Nanobody design against Paenibacillus host factor-I protein

The starting design is a 126-residue nanobody that sits across a short helix and the neighbouring strands of Paenibacillus host factor-I protein. All structures and effects on binding here come from a computer prediction, and none is measured.

Target sequence: MKLIDRYNIYFLSLSKITVFLSNGRIVRGHIIQLHDDFLSIHDRTYGPIDIPFQSVVAVAPMSNLRKRTKKKRVVRTQAIPLSQA

Starting nanobody: EVQLVESGGGLVQPGGSLRLSCAASGRTSSLENMAWFRQAPGQEREFVAGILLSNGRTLYADSVRGRFTNSRDNSKNTLYLQMNSLRAEDTAVYYCAAKRLLRDSDGAPISLLAYWGQGTLVTVSS

Predicted complex (target, then binder):
């Protein structure tokens, strides 16, 4: 599986992800756009952020951490527009 | 506005096949992607399969890869999910979703808006 395929699965699945940047900063949110050389993510605090792929060190889905550490409630039956997140 | 209508659910035996349809109507130009999700009772909704509308690329959750096939009829704005080798754990309500990129007045991306259908029930039981 290519890394771009992993990003596209996160995009398609409405997954909230954590993006680890080369400058040590972390961005959390949902992918709203994928381009050839960058991704756009909607951050709760800053809104849309464009992240060059070359600045990404690692990406983790937030749902994996929640599933491993506590029982998930089955509440979300519809996605919410990211502008309201 | 986008309306999504799923159909094709039903009762099927393990090892059987079903084909789900999702008809999209309304403002369907400029959608970013379409996808299938499913939700079983007592569990959270999970991604099943999706298609990127810009290039037709299809992608699948690990649990269905090799058994399910996503396809699209461009002339009718209809997304299909062919489900083969069905198992009891595939029992769920299957939802179609479509996503649009919201932009500000300058054309800059703001957020992603998801449209959902009402769902179609698939029951896999002996």
């Amino acid at each position: 599986m290519k890394l771009i395929d992993r990003y596209n699965i996160y995009f398609l699945s409405l997954s909230k992800i954590t993006v680890f940047l080369s400058n040590g900063r972390i961005v959390r949110g949902h992918i709203i756009q994928l381009h050839d050389d960058f991704l756009s993510i909607h951050d709760r605090t800053y809104g849309p952020i464009d992240i060059p792929f070359q600045s990404v060190v690692a990406v983790a889905p937030m749902s994996n951490l929640r599933k491993r550490t506590k029982k998930k409630r089955v509440v979300r039956t519809q996605a919410i527009p990211l502008s309201q997140a | 506005e986008v309306q999504l209508v799923e159909s094709g659910g039903g009762l099927v035996q393990p090892g059987g096949s079903l084909r789900l349809s999702c008809a999209a109507s309304g403002r369907t130009s400029s959608l970013e992607n379409m996808a299938w999700f499913r939700q079983a009772p007592g569990q959270e909704r999970e991604f099943v399969a999706g298609i990127l509308l810009s290039n037709g690329r299809t992608l699948y959750a690990d649990s269905v890869r090799g058994r399910f096939t996503n396809s699209r009829d461009n002339s009718k704005n209809t997304l299909y999910l062919q489900m083969n080798s069905l198992r009891a754990e595939d029992t769920a309500v299957y939802y179609c979703a479509a996503k649009r990129l919201l932009r500000d007045s300058d054309g800059a991306p703001i957020s992603l808006l998801a449209y959902w259908g009402q769902g179609t029930l698939v029951t896999v039981s002996s």

Numbering runs sequentially along each chain, without an antibody scheme. Binder N33, F47, L52 and L59 surround L12 of the target helix, and binder R57 forms a salt bridge with target D5. Framework F37 and W116 cover target L14. In CDR3, K99 hydrogen-bonds to the backbone of target L12, L101 rests on target I32 and Q33, S111 meets target H42, and L112 lies against target F11, I32 and L82. This design is the first parent sequence. All mutations are in the binder, and a mutant replaces the parent only when it is predicted to be better.

1. On this prediction, L101F/A108R would make binding far weaker. The larger aromatic side chain at 101 trades target Q33 for F11 and L82 while keeping I32, and R108 finds no steady partner. The binder shifts, pulling its F37 off target S13 and L14 and its F47 off S13. Those framework losses may outweigh the new CDR3 contacts.

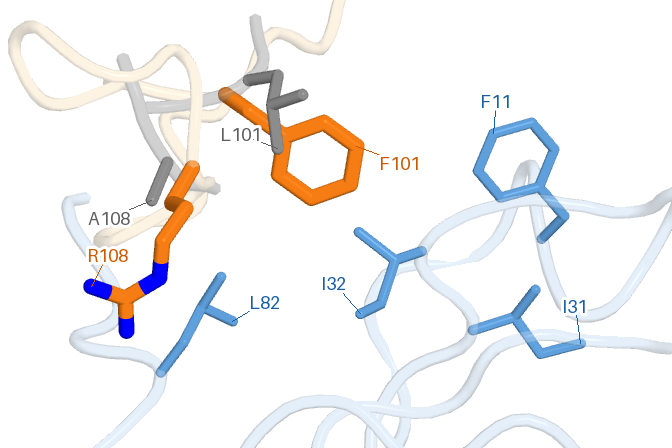
L101F/A108R near target F11, I32 and L82, with the old binder laid onto the new pose, old side chains in gray, new ones in orange and target residues in blue. In every panel, a dashed line is a polar contact in that particular model; the description keeps to bonds found in a majority of the models.

2. Scoring of E32G/L52P/S111H places its predicted binding far below the parent sequence. The mutant cannot be placed reliably, so its contacts are unknown. In the parent, L52 covers target N8, F11 and L12. Proline there could remove that cover and distort CDR2, though the other mutations may contribute.

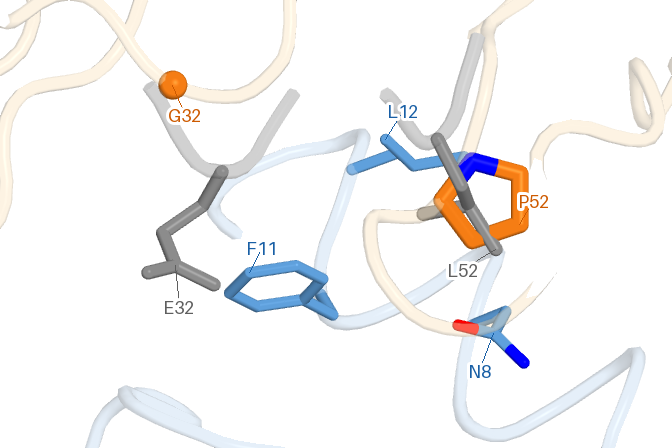
L52P and E32G with target N8, F11 and L12.

3. With A35L/I110S/L112M, the binder is predicted to grip the target far worse, and its position is again uncertain. The mutant replaces the leucine lying on target F11 and I32 with a more flexible methionine, adds bulk near target L12, and makes position 110 polar. Any of these could be responsible.

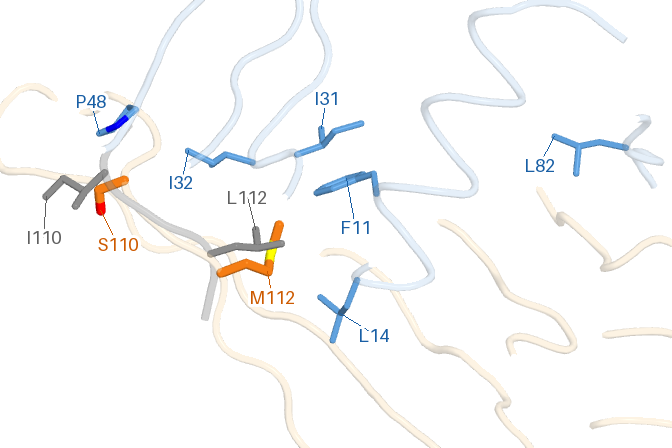
L112M and I110S with target F11, I32, P48 and L82.

4. Against the target, L101F/P109A makes for a far worse predicted binder. F101 again reaches target F11, I32 and L82, while A109 only grazes L82. As the binder moves, its I110 gains a backbone hydrogen bond with target L82, but its F37 leaves target L14 and its L52 leaves target N8. As in mutant 1, CDR3 seems to gain at the expense of contacts elsewhere.

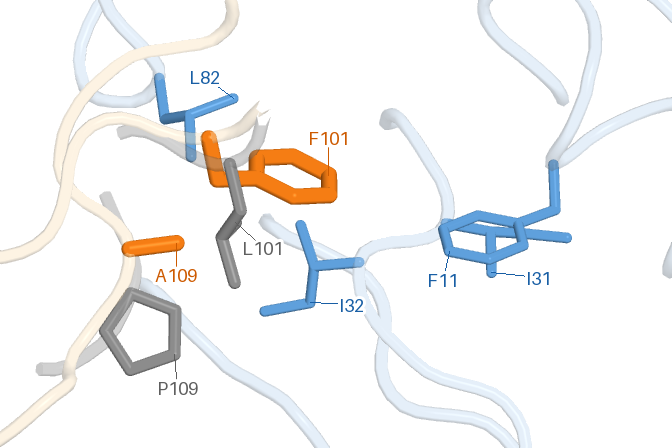
L101F/P109A near target F11, I32 and L82, with the old binder laid onto the new pose.

5. In the presence of E32R/G50F/I110V, predicted binding appears greatly diminished. No dependable complex emerges. Binder G50 lies close to target L12, so a phenylalanine there could crowd the helix, but this cannot be separated from the charge reversal at 32 or the shorter side chain at 110.

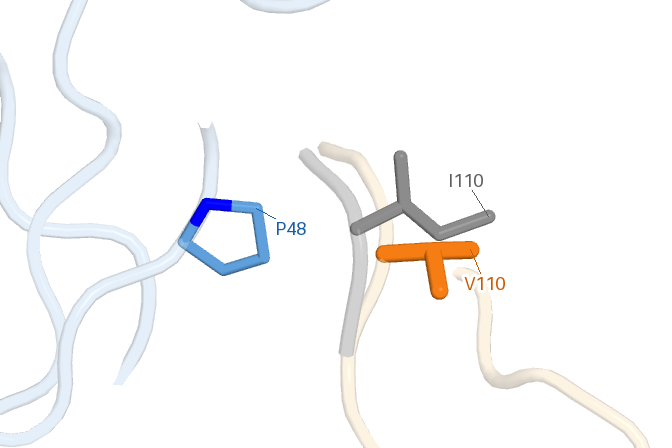
I110V beside target P48, with the mutant laid onto the parent's pose.

6. Mutant A97H/L101F is predicted to be affinity-lowering. Unlike the small alanine, H97 reaches target L14 and hydrogen-bonds to the backbone of target L12. However, F101 again settles on target F11, I32 and L82, and the shifted binder loses the contacts of F37 with target L14 and F47 with target S13. The histidine's gains apparently do not compensate.

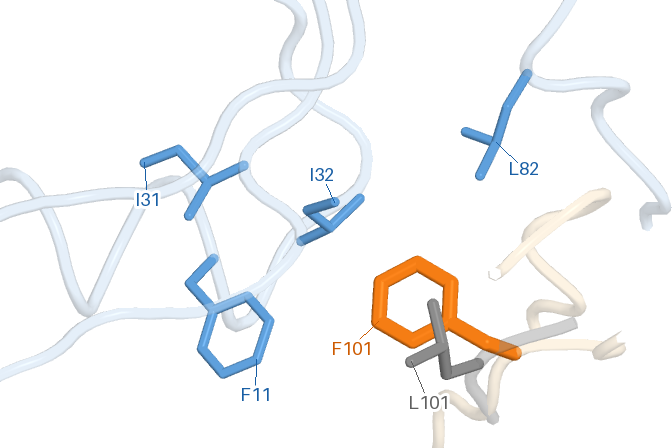
L101F near target F11, I32 and L82, with the old binder laid onto the new pose.

7. On this prediction, E32S/A108R/L113A would make binding stronger. S32 only brushes target F11, as the glutamate did, R108 has no steady partner, and A113 lightly touches target A79, I80 and P81. The binder shifts so that its I110 rests on target P48 and its L52 leaves target N8. The benefit may be indirect, through the seating of CDR3. All three mutations enter the parent sequence.

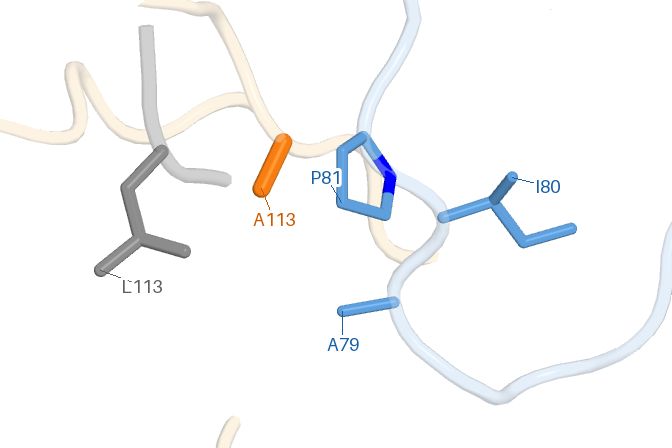
L113A beside target A79, I80 and P81.

8. Scoring of L102R/I110T puts its predicted binding about level with the parent sequence. R102 gives up a faint contact with target P81. T110, branched like isoleucine, still rests on target P48, although the parent's backbone hydrogen bond from 110 to target H42 is absent. Both positions seem to tolerate some polarity, and the parent is retained.

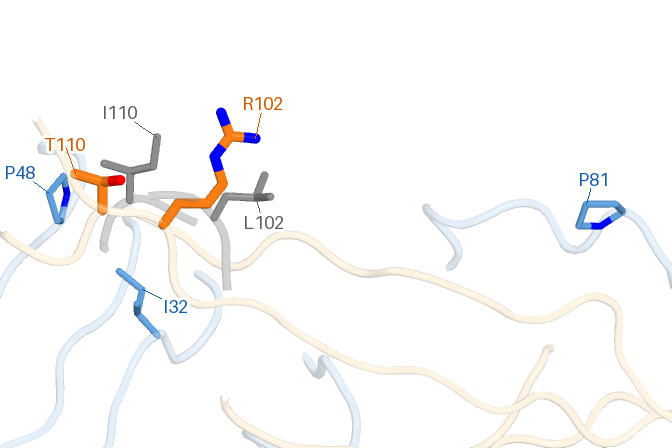
I110T and L102R with target I32, P48 and P81.

9. With L52R/L102E, the binder is expected to grip the target far worse. Position 52 leaves target F11 and L12 for Q33, and E102 has no steady partner. In the altered pose, binder R57 loses its salt bridge with target D5, and binder F37 and F47 leave target S13. A charged arginine is plausibly a poor cover for the hydrophobic helix face, although it is not tested alone.

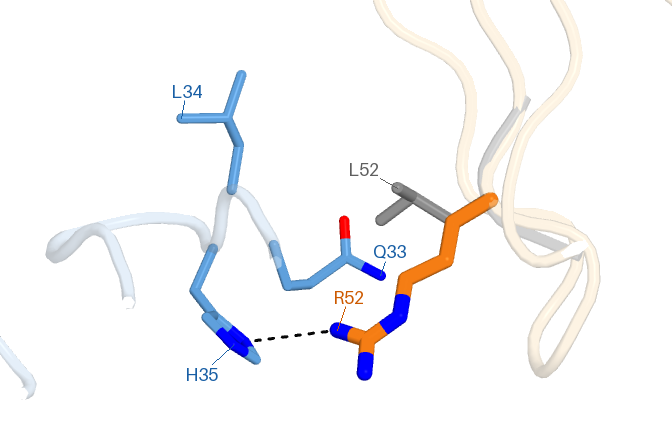
L52R near target Q33, L34 and H35, with the old binder laid onto the new pose.

10. Against the target, K99Q/I110L/A113L makes for an essentially unchanged binder in the prediction. Q99 keeps both the hydrogen bond to the target L12 backbone and the contact with target L14, so neither requires a positive charge. L110 still covers target P48, and L113 lies against target A79 and P81. The added contact brings no net gain, and the parent stays.

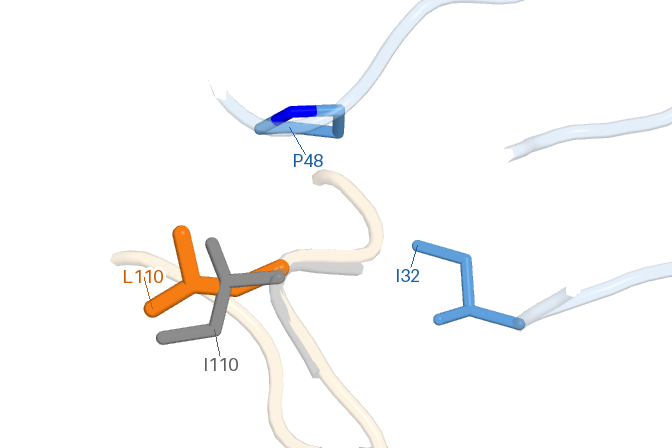
I110L beside target I32 and P48.

11. In the presence of N33S/R57L/Y115W, modelled binding appears sharply diminished. The shorter S33 only skims target F11 and L12, uncharged L57 cannot form the salt bridge with target D5, and W115 loses the tyrosine's contact with target A79. Each mutation gives something up, so the loss cannot be assigned to one.

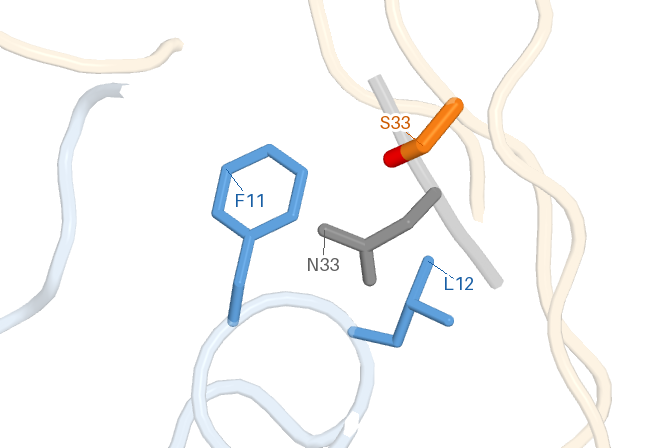
N33S beside target F11 and L12.

12. Mutant S32E/N33T/A113I is predicted to be strongly affinity-lowering. T33 lies against target F11 and L12, I113 meets target A79, and the restored E32 has no steady contact. The hydrogen bond from binder K99 moves from the backbone of target L12 to that of F11. These modest differences do not explain so large a drop.

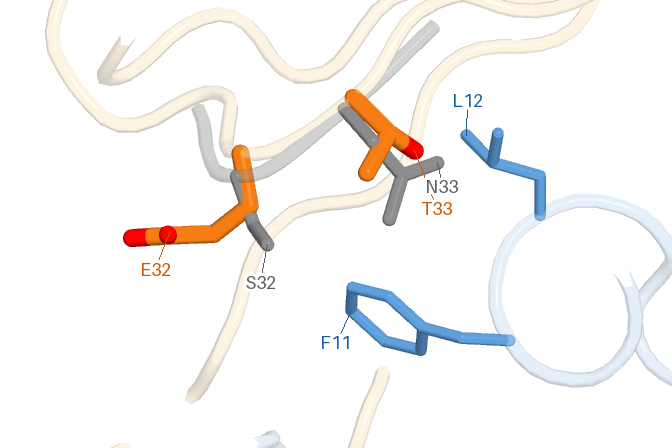
N33T and S32E with target F11 and L12.

13. On this prediction, N33D/M34F/Y115V would make binding much weaker. D33 still meets target L12 but puts a charge beside that hydrophobic side chain, which may be costly. F34 remains marginal, and V115 leaves target A79. Despite some new contacts, binder K99 and I110 lose their hydrogen bonds to target L12 and H42, and binder L101 leaves target Q33.

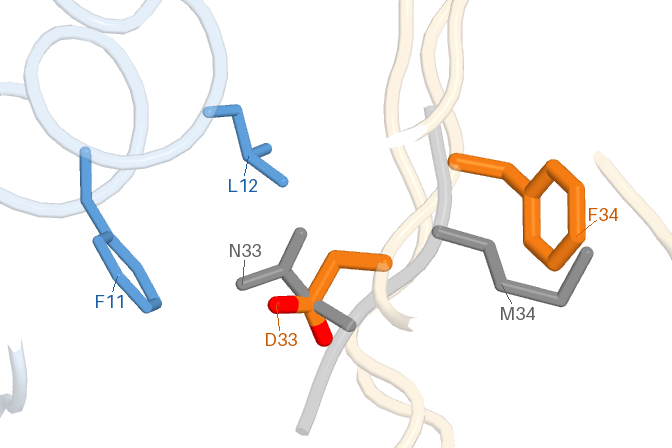
N33D and M34F with target F11 and L12.

14. Scoring of R57K/K99Q/L101F places its predicted binding above the parent sequence. K57 preserves the salt bridge with target D5, while Q99 stays on target L14 and bonds to the backbone of target F11. The pose shifts, bringing binder S111 against target H42. Here F101 rests on target Q33, unlike in mutants 1, 4 and 6, which suggests that its effect depends on the surrounding sequence. All three mutations are carried forward.

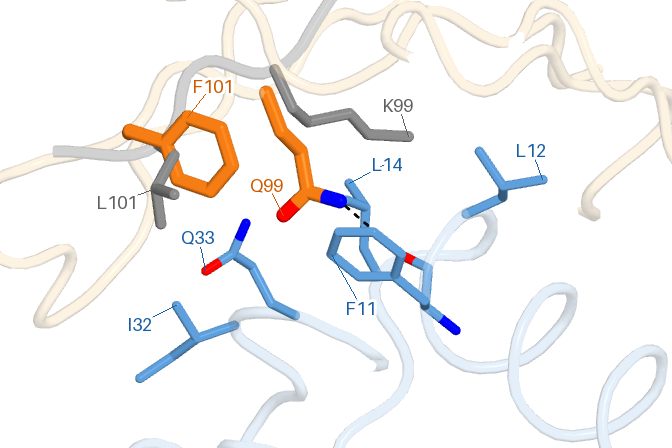
K99Q and L101F with target F11, L12, L14, I32 and Q33.

15. With S32L/A114D, the binder is predicted to grip the target far worse. In the parent, S32 lightly touches target F11 and A114 lightly touches target L14. The mutant adds bulk at one site and charge at the other, but without a trustworthy pose the contacts cannot explain the result.

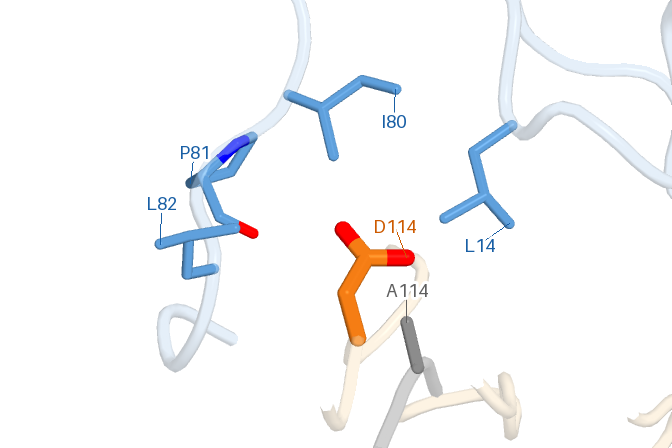
A114D with target L14, I80, P81 and L82.

16. Against the target, A97H/A114D makes for a better predicted binder. H97 adds contact with target L14, which D114 only grazes. The binder shifts, giving up the Q99 hydrogen bond to target F11 and the S111 contact with target H42. Fuller cover of target L14 may account for the gain, but neither mutation is isolated. D114 is tolerated here, which casts suspicion on S32L in mutant 15. Both A97H and A114D are kept.

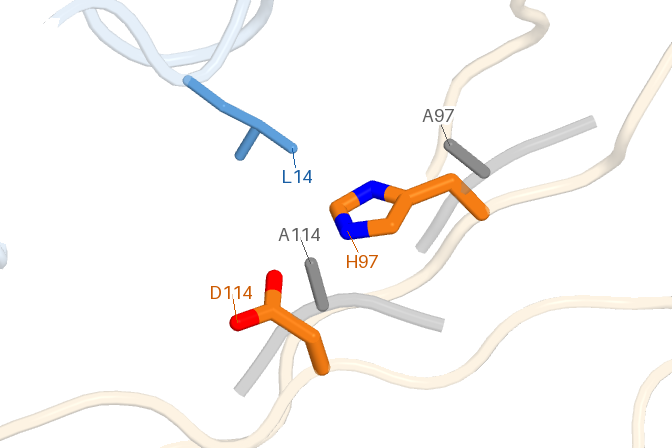
A114D and A97H beside target L14.

Mutant 16 is the best design overall, with a confidently modelled interface and far better predicted binding than the start. It carries E32S/R57K/A97H/K99Q/L101F/A108R/L113A/A114D. In this complex, binder R108 rests on target P48 and forms a salt bridge with target D50, contacts it lacked when introduced.

Final nanobody: EVQLVESGGGLVQPGGSLRLSCAASGRTSSLSNMAWFRQAPGQEREFVAGILLSNGKTLYADSVRGRFTNSRDNSKNTLYLQMNSLRAEDTAVYYCHAQRFLRDSDGRPISLADYWGQGTLVTVSS

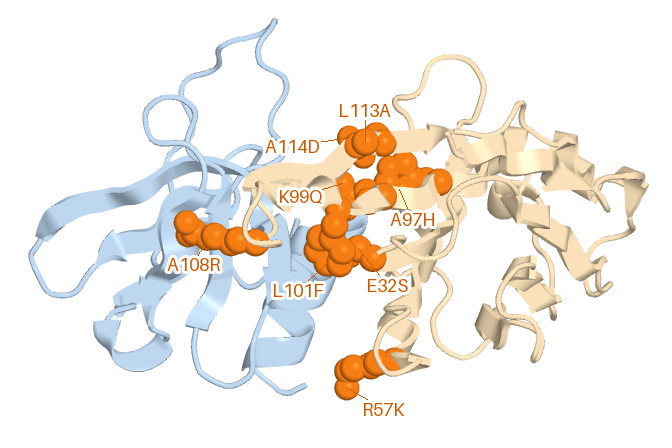
The whole final complex, with the target in pale blue, the binder in pale orange and side chains that differ from the start as orange spheres.

The predictions favor a binder that covers the target's hydrophobic F11, L12 and L14 with mostly nonpolar and aromatic side chains. Binder F47, L52 and L59 lie along the helix with N33 beside target L12, L112 spans target F11 and I32, and F37, H97 and W116 cover target L14. At the edges, they favor lysine or arginine at binder 57 for target D5, arginine at 108 near target D50, and phenylalanine at 101 when it rests on target Q33. Binder 99 accepts lysine or glutamine, and 110 accepts isoleucine, leucine or threonine against target P48.

The predictions disfavor proline or arginine at binder 52, replacement of N33, added bulk at 32, 35 or 50, and poses that draw the framework off target S13 and L14. Every mutant combines several mutations, so these preferences are inferences, and a mutation from an unsuccessful mutant may still suit another parent sequence.